# An antibody Fv against maltose O-acetyltransferase

An arginine on a strand of maltose O-acetyltransferase, from Planctomycetota, was the landmark of this binding site: in the starting model, both chains of an antibody Fv converged on it. All structures and binding changes described here were computational predictions, and none was measured.

Target sequence: MTGHRMHKLRRDLWNVAIGHVPSRRVRRAWLKRMLGELADGAFCCMHVQVFDPHNIFLGERSVINASCILDGRGGPLRIAHDVDIGTCSHIWTLEHDPNDATHATRGAGVTIEDHVWIASRVTVLPGVTIGRGAVVAAGAVVTRDVEPLAIVAGAPARPVGRRDNPLTYRLNFRPRFR

Starting Fv: VH: EVQLVQSGPELKKPGASVKVSCKASGYIFTYDEINWVRQAPGQGLEWMGWINANTGEPTYADDFKGRFVFSLDTSVSTAYLQISSLKAEDTAVYYCERYSRGSNWGQGTLVTVSS VL: DIQVTQSPSSLSASVGDRVTITCITSTDIIVSMNWYQQKPGKVPKLLISGASRLKPGVPSRFSGSGSGTDFTLTISSLQPEDVATYYCLQDWGDTDTFGQGTKVEIK

Residues were numbered sequentially along each chain, without an antibody numbering scheme. The landmark, target Arg158, lay in a basic patch with Arg144, and the site extended to target Arg162, Glu95 and Glu147. Each step mutated the best design so far, called the parent.

## Step 1. Heavy-chain E33Q and S100D

Heavy-chain E33Q and S100D, applied together, yielded a much looser predicted binder. In the parent, Glu33 in CDR-H1 formed salt bridges with target Arg144 and Arg158, while Ser100 in CDR-H3 hydrogen-bonded to and rested against target Thr143. The variant could not be placed reliably on the target. Glutamine removed a complementary charge and aspartate added one at a snug contact, but their effects could not be separated. The parent was kept.

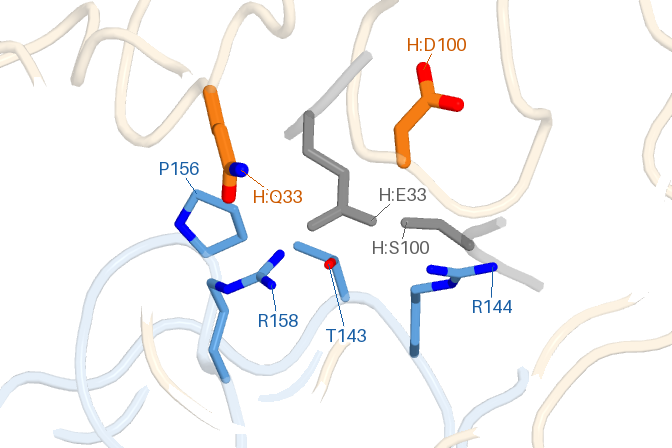
Heavy-chain E33Q and S100D near target Thr143, Arg144, Pro156 and Arg158, with old side chains gray, new ones orange and target residues blue. The close-ups each come from a single predicted structure, whose polar contacts are dashed; the description keeps to bonds found in a majority of the models.

## Step 2. Heavy-chain R101Y

The heavy-chain R101Y variant was predicted to bind far less strongly than the parent. Arg101 in CDR-H3 had paired with target Glu95, lain against Leu125, Val128 and Thr143, and hydrogen-bonded to the backbone of Pro126 and Thr143. No dependable complex emerged with tyrosine, whose rigid, neutral ring probably could not replace a flexible chain with a charged tip. Arginine stayed.

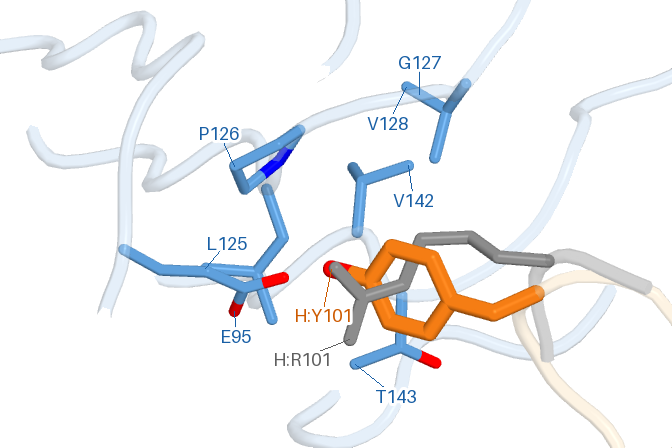
Heavy-chain R101Y, laid onto the parent's pose, among target Glu95, Leu125, Pro126, Val128 and Thr143.

## Step 3. Heavy-chain E33L

Heavy-chain E33L made the Fv bind worse in the model. Leucine offered no charge to target Arg144 and Arg158, the partners of Glu33, and the variant's position was uncertain. Both neutral replacements had now appeared in poorer designs, suggesting that the carboxylate mattered. The mutation was discarded.

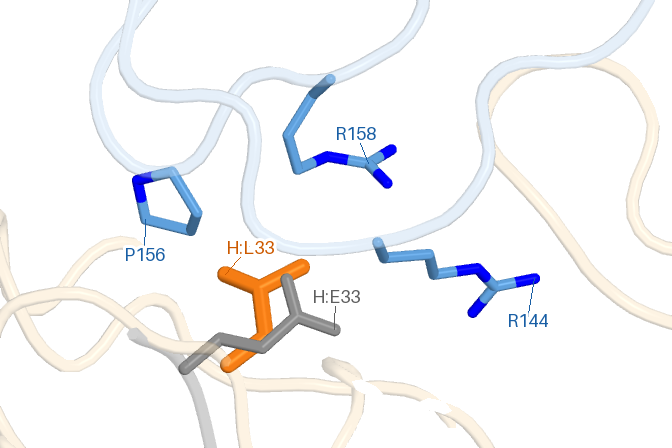
Heavy-chain E33L beside target Arg144, Pro156 and Arg158.

## Step 4. Heavy-chain N54H

Introducing heavy-chain N54H gave a looser predicted binder. Asn54 in CDR-H2 had hydrogen-bonded to the backbone of target Ala155, whereas the histidine variant had no well-defined binding mode. Histidine can also form hydrogen bonds, but its larger ring may not have suited the geometry of this loop. Asparagine was retained.

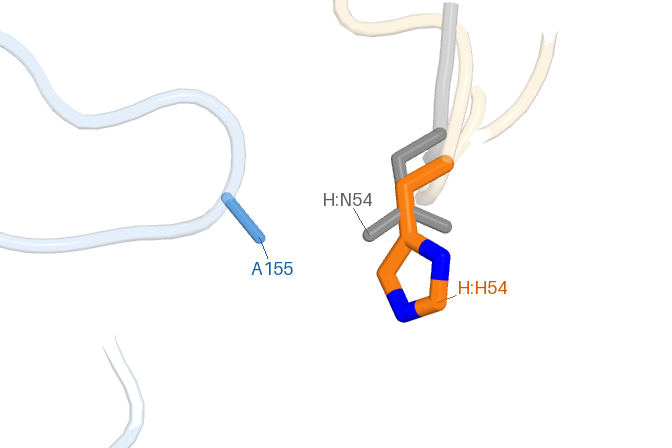
Heavy-chain N54H next to target Ala155.

## Step 5. Light-chain D96Y

With light-chain D96Y, computed binding was weaker than the parent's. Asp96 in CDR-L3 had supplied the light chain's salt bridge to target Arg158, and the variant could not be modelled convincingly on the target. An aromatic ring can stack on arginine, but here it seemed a poor substitute for a small counter-charge. The parent stood.

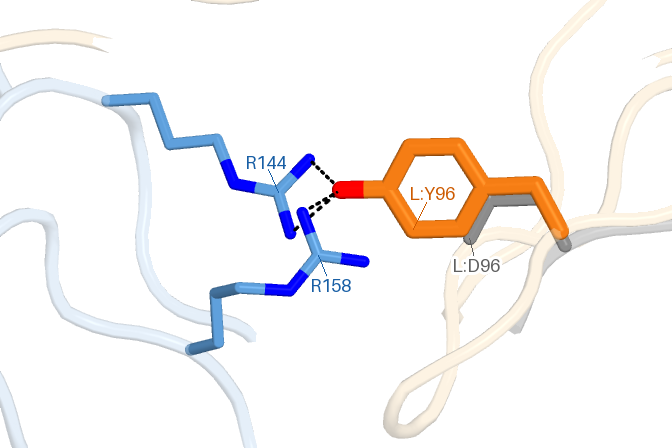
Light-chain D96Y near target Arg144 and Arg158.

## Step 6. Heavy-chain Y99W

Heavy-chain Y99W made the Fv a poorer predicted binder. Tyr99 in CDR-H3 had leaned against target Arg144; with tryptophan, the arrangement of the complex was uncertain. The broader indole may have been too bulky beside that arginine and its salt bridges. Tryptophan was not adopted.

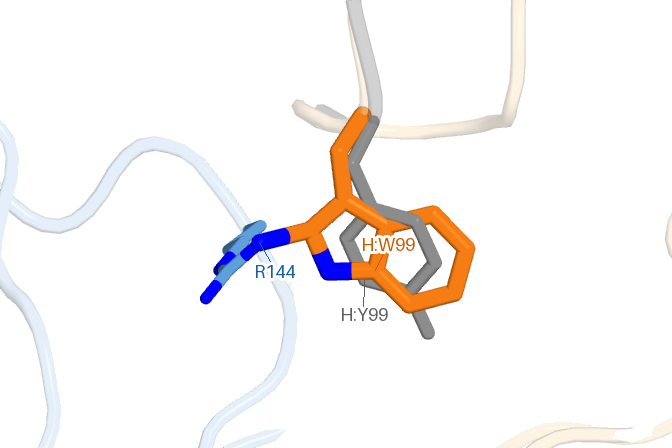
Heavy-chain Y99W beside target Arg144.

## Step 7. Light-chain D28Y and G93S

Light-chain D28Y and G93S together yielded a far looser predicted binder. Asp28 in CDR-L1 had formed a salt bridge with target Arg162, and Gly93 in CDR-L3 had only grazed target Arg158 and Pro159. No trustworthy complex was obtained. Loss of the charge, restriction of a flexible glycine, or both could have been responsible. Neither mutation was kept.

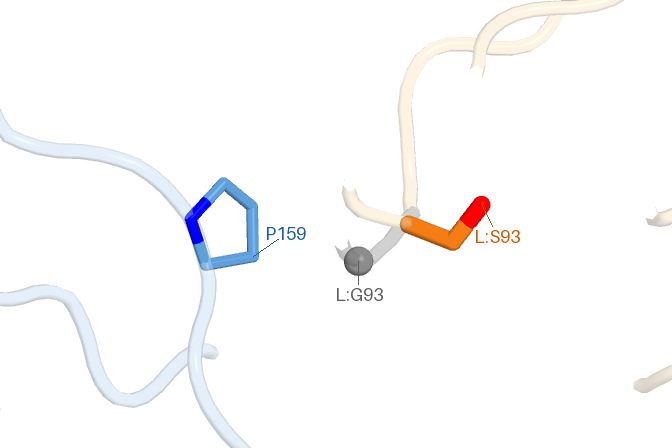
Light-chain G93S near target Pro159.

## Step 8. Heavy-chain I28D

The heavy-chain I28D variant was predicted to bind more strongly than the parent. This CDR-H1 position only brushed target Pro98, whether it held isoleucine or aspartate, so the contacts did not explain the gain. A polar side chain may simply have suited the edge of the interface. The variant became the parent.

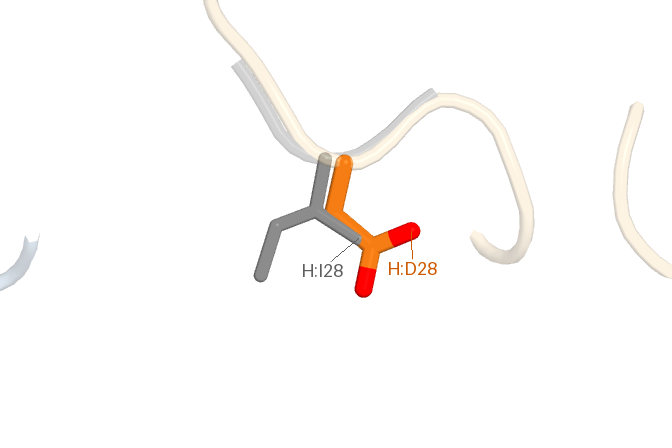
Heavy-chain I28D, with no target residue close enough to be drawn.

## Step 9. Heavy-chain G26K and light-chain G93E

Heavy-chain G26K with light-chain G93E made modelled binding much worse. The backbone of Gly26 in CDR-H1 had hydrogen-bonded to target Asn99 and Arg106, while light-chain Gly93 made only glancing contact with target Arg158 and Pro159. The variant found no reliable placement. Lysine could have been repelled by target Arg106, and either new side chain could have distorted its loop, so the cause remained unresolved. Both glycines stayed.

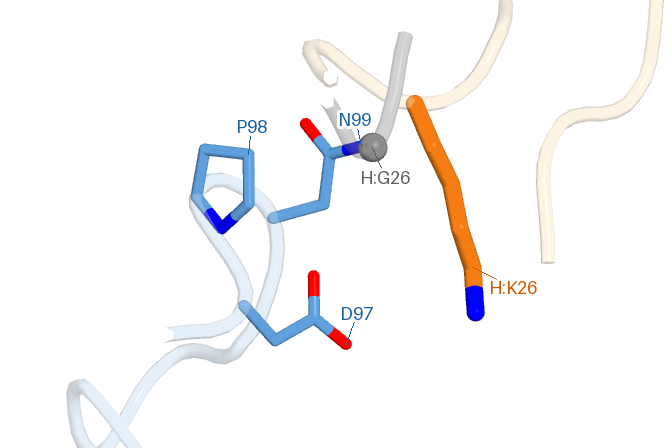
Heavy-chain G26K near target Asp97, Pro98 and Asn99.

## Step 10. Light-chain S32Y

Applying light-chain S32Y produced a tighter predicted binder. Ser32 in CDR-L1 had scarcely reached target Glu147. Tyrosine hydrogen-bonded to that residue's backbone and settled against Glu147, Ala150 and Pro159. Its ring apparently covered nonpolar surface that serine had left unused, while its hydroxyl could serve a polar partner. The mutation was carried forward.

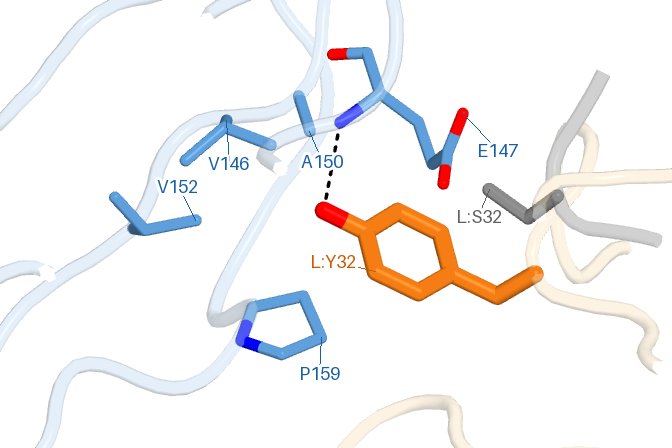
Light-chain S32Y among target Val146, Glu147, Ala150, Val152 and Pro159.

## Step 11. Light-chain I30K

For light-chain I30K, predicted binding was far weaker than the parent's. Ile30 in CDR-L1 had rested on target Arg162, and the lysine variant gave no credible complex. An arginine's hydrocarbon stem can support a nonpolar neighbour, whereas lysine probably brought repulsion between positive charges. Isoleucine remained.

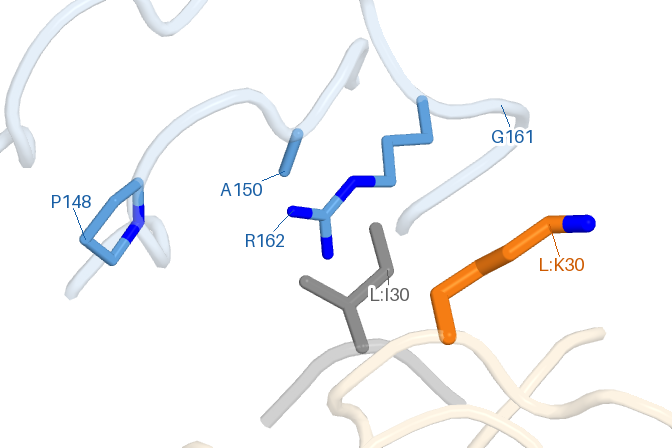
Light-chain I30K near target Pro148, Ala150, Gly161 and Arg162.

## Step 12. Light-chain V31Y and D94M

Light-chain V31Y and D94M made the Fv bind better in the model. Val31 in CDR-L1 had contacted target Glu147; tyrosine covered Pro148 as well. Asp94 in CDR-L3 had hardly met target Arg158, whereas methionine lay against it. Light-chain Ile30 also gained contact with target Ala150. Broader packing plausibly explained the gain, although neither mutation could be credited alone. Both entered the parent.

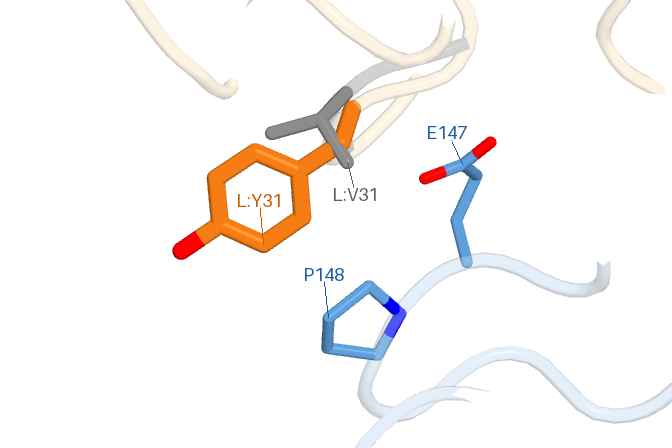
Light-chain V31Y beside target Glu147 and Pro148.

## Step 13. Heavy-chain S100Y

Heavy-chain S100Y yielded a predicted binder about equivalent to the parent. Serine had sat against target Thr143; tyrosine instead hydrogen-bonded to target Glu95 and Arg106 and leaned on the latter. Meanwhile, heavy-chain Arg101 lost its packing with target Leu125 and Val128 and its backbone hydrogen bond to Thr143. The gains and losses seemed to cancel, and serine was kept.

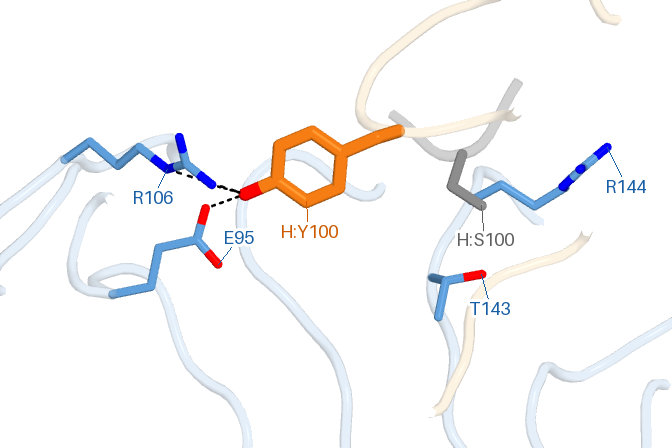
Heavy-chain S100Y among target Glu95, Arg106, Thr143 and Arg144.

## Step 14. Heavy-chain Y99R

The heavy-chain Y99R variant was expected to bind more strongly than the parent. Tyrosine's packing on target Arg144 gave way to a positive charge near Arg144 and Arg158, so the local contacts did not explain the result. The acids already paired with those arginines may have tempered the repulsion.

Elsewhere, the heavy-chain Glu1 backbone regained a hydrogen bond to target Asp97, as did heavy-chain Asn54 to the backbone of target Ala155. Light-chain Trp92 again touched target Arg162, while heavy-chain Ser25 lost contact with target Asn99. The mutation was retained.

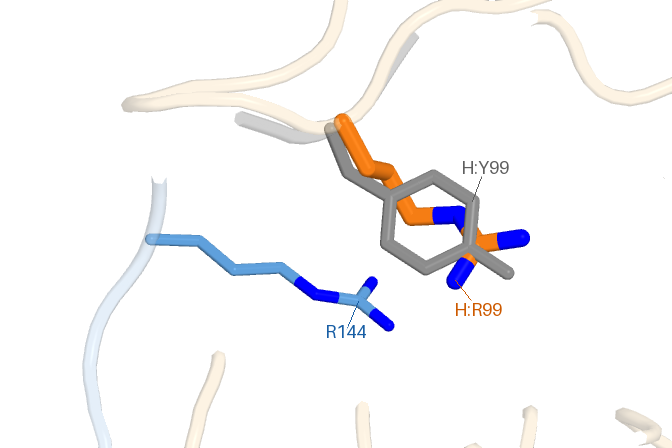
Heavy-chain Y99R beside target Arg144.

## The resulting design

The best design carried heavy-chain I28D and Y99R with light-chain V31Y, S32Y and D94M. Its interface was modelled with confidence, and it was predicted to bind far better than the starting Fv.

Final Fv: VH: EVQLVQSGPELKKPGASVKVSCKASGYDFTYDEINWVRQAPGQGLEWMGWINANTGEPTYADDFKGRFVFSLDTSVSTAYLQISSLKAEDTAVYYCERRSRGSNWGQGTLVTVSS VL: DIQVTQSPSSLSASVGDRVTITCITSTDIIYYMNWYQQKPGKVPKLLISGASRLKPGVPSRFSGSGSGTDFTLTISSLQPEDVATYYCLQDWGMTDTFGQGTKVEIK

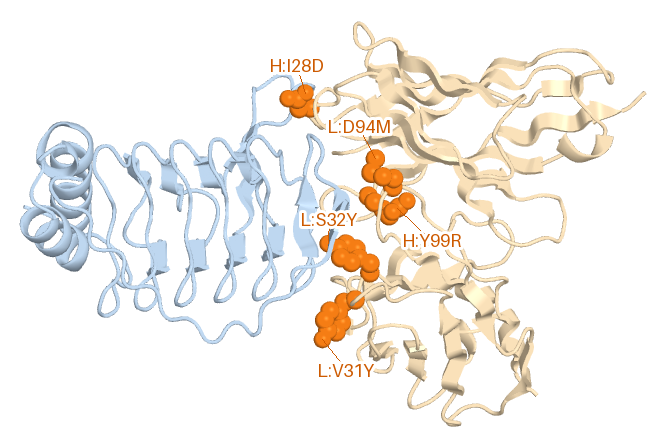
The whole final complex, with the target pale blue, the Fv pale orange and side chains that differ from the start as orange spheres.

## What the target wanted from a binder

The predictions favored acids facing the target's arginines: heavy-chain Glu33 at Arg144 and Arg158, and light-chain Asp96 at Arg158. Light-chain Asp91 and Asp28 paired with target Arg144 and Arg162, respectively, although neither was tested alone. Heavy-chain Arg101 appeared to anchor the region around target Glu95, and heavy-chain Asn54 suited the backbone of target Ala155.

Around these polar contacts, the predictions favored packing: nonpolar light-chain Ile30 against target Arg162, light-chain Tyr32 over target Ala150 and Pro159, and light-chain Tyr31 with Met94 as a pair. Heavy-chain Asp28 and Arg99 were also preferred, for unclear reasons.

The changes to avoid were removing established salt bridges, placing lysine beside target Arg162, and putting histidine at heavy-chain position 54 or tryptophan at 99. Heavy-chain Gly26 and light-chain Gly93 seemed safest left alone, though they were only mutated alongside other residues. New contacts brought no predicted benefit when they came at the expense of those made by heavy-chain Arg101.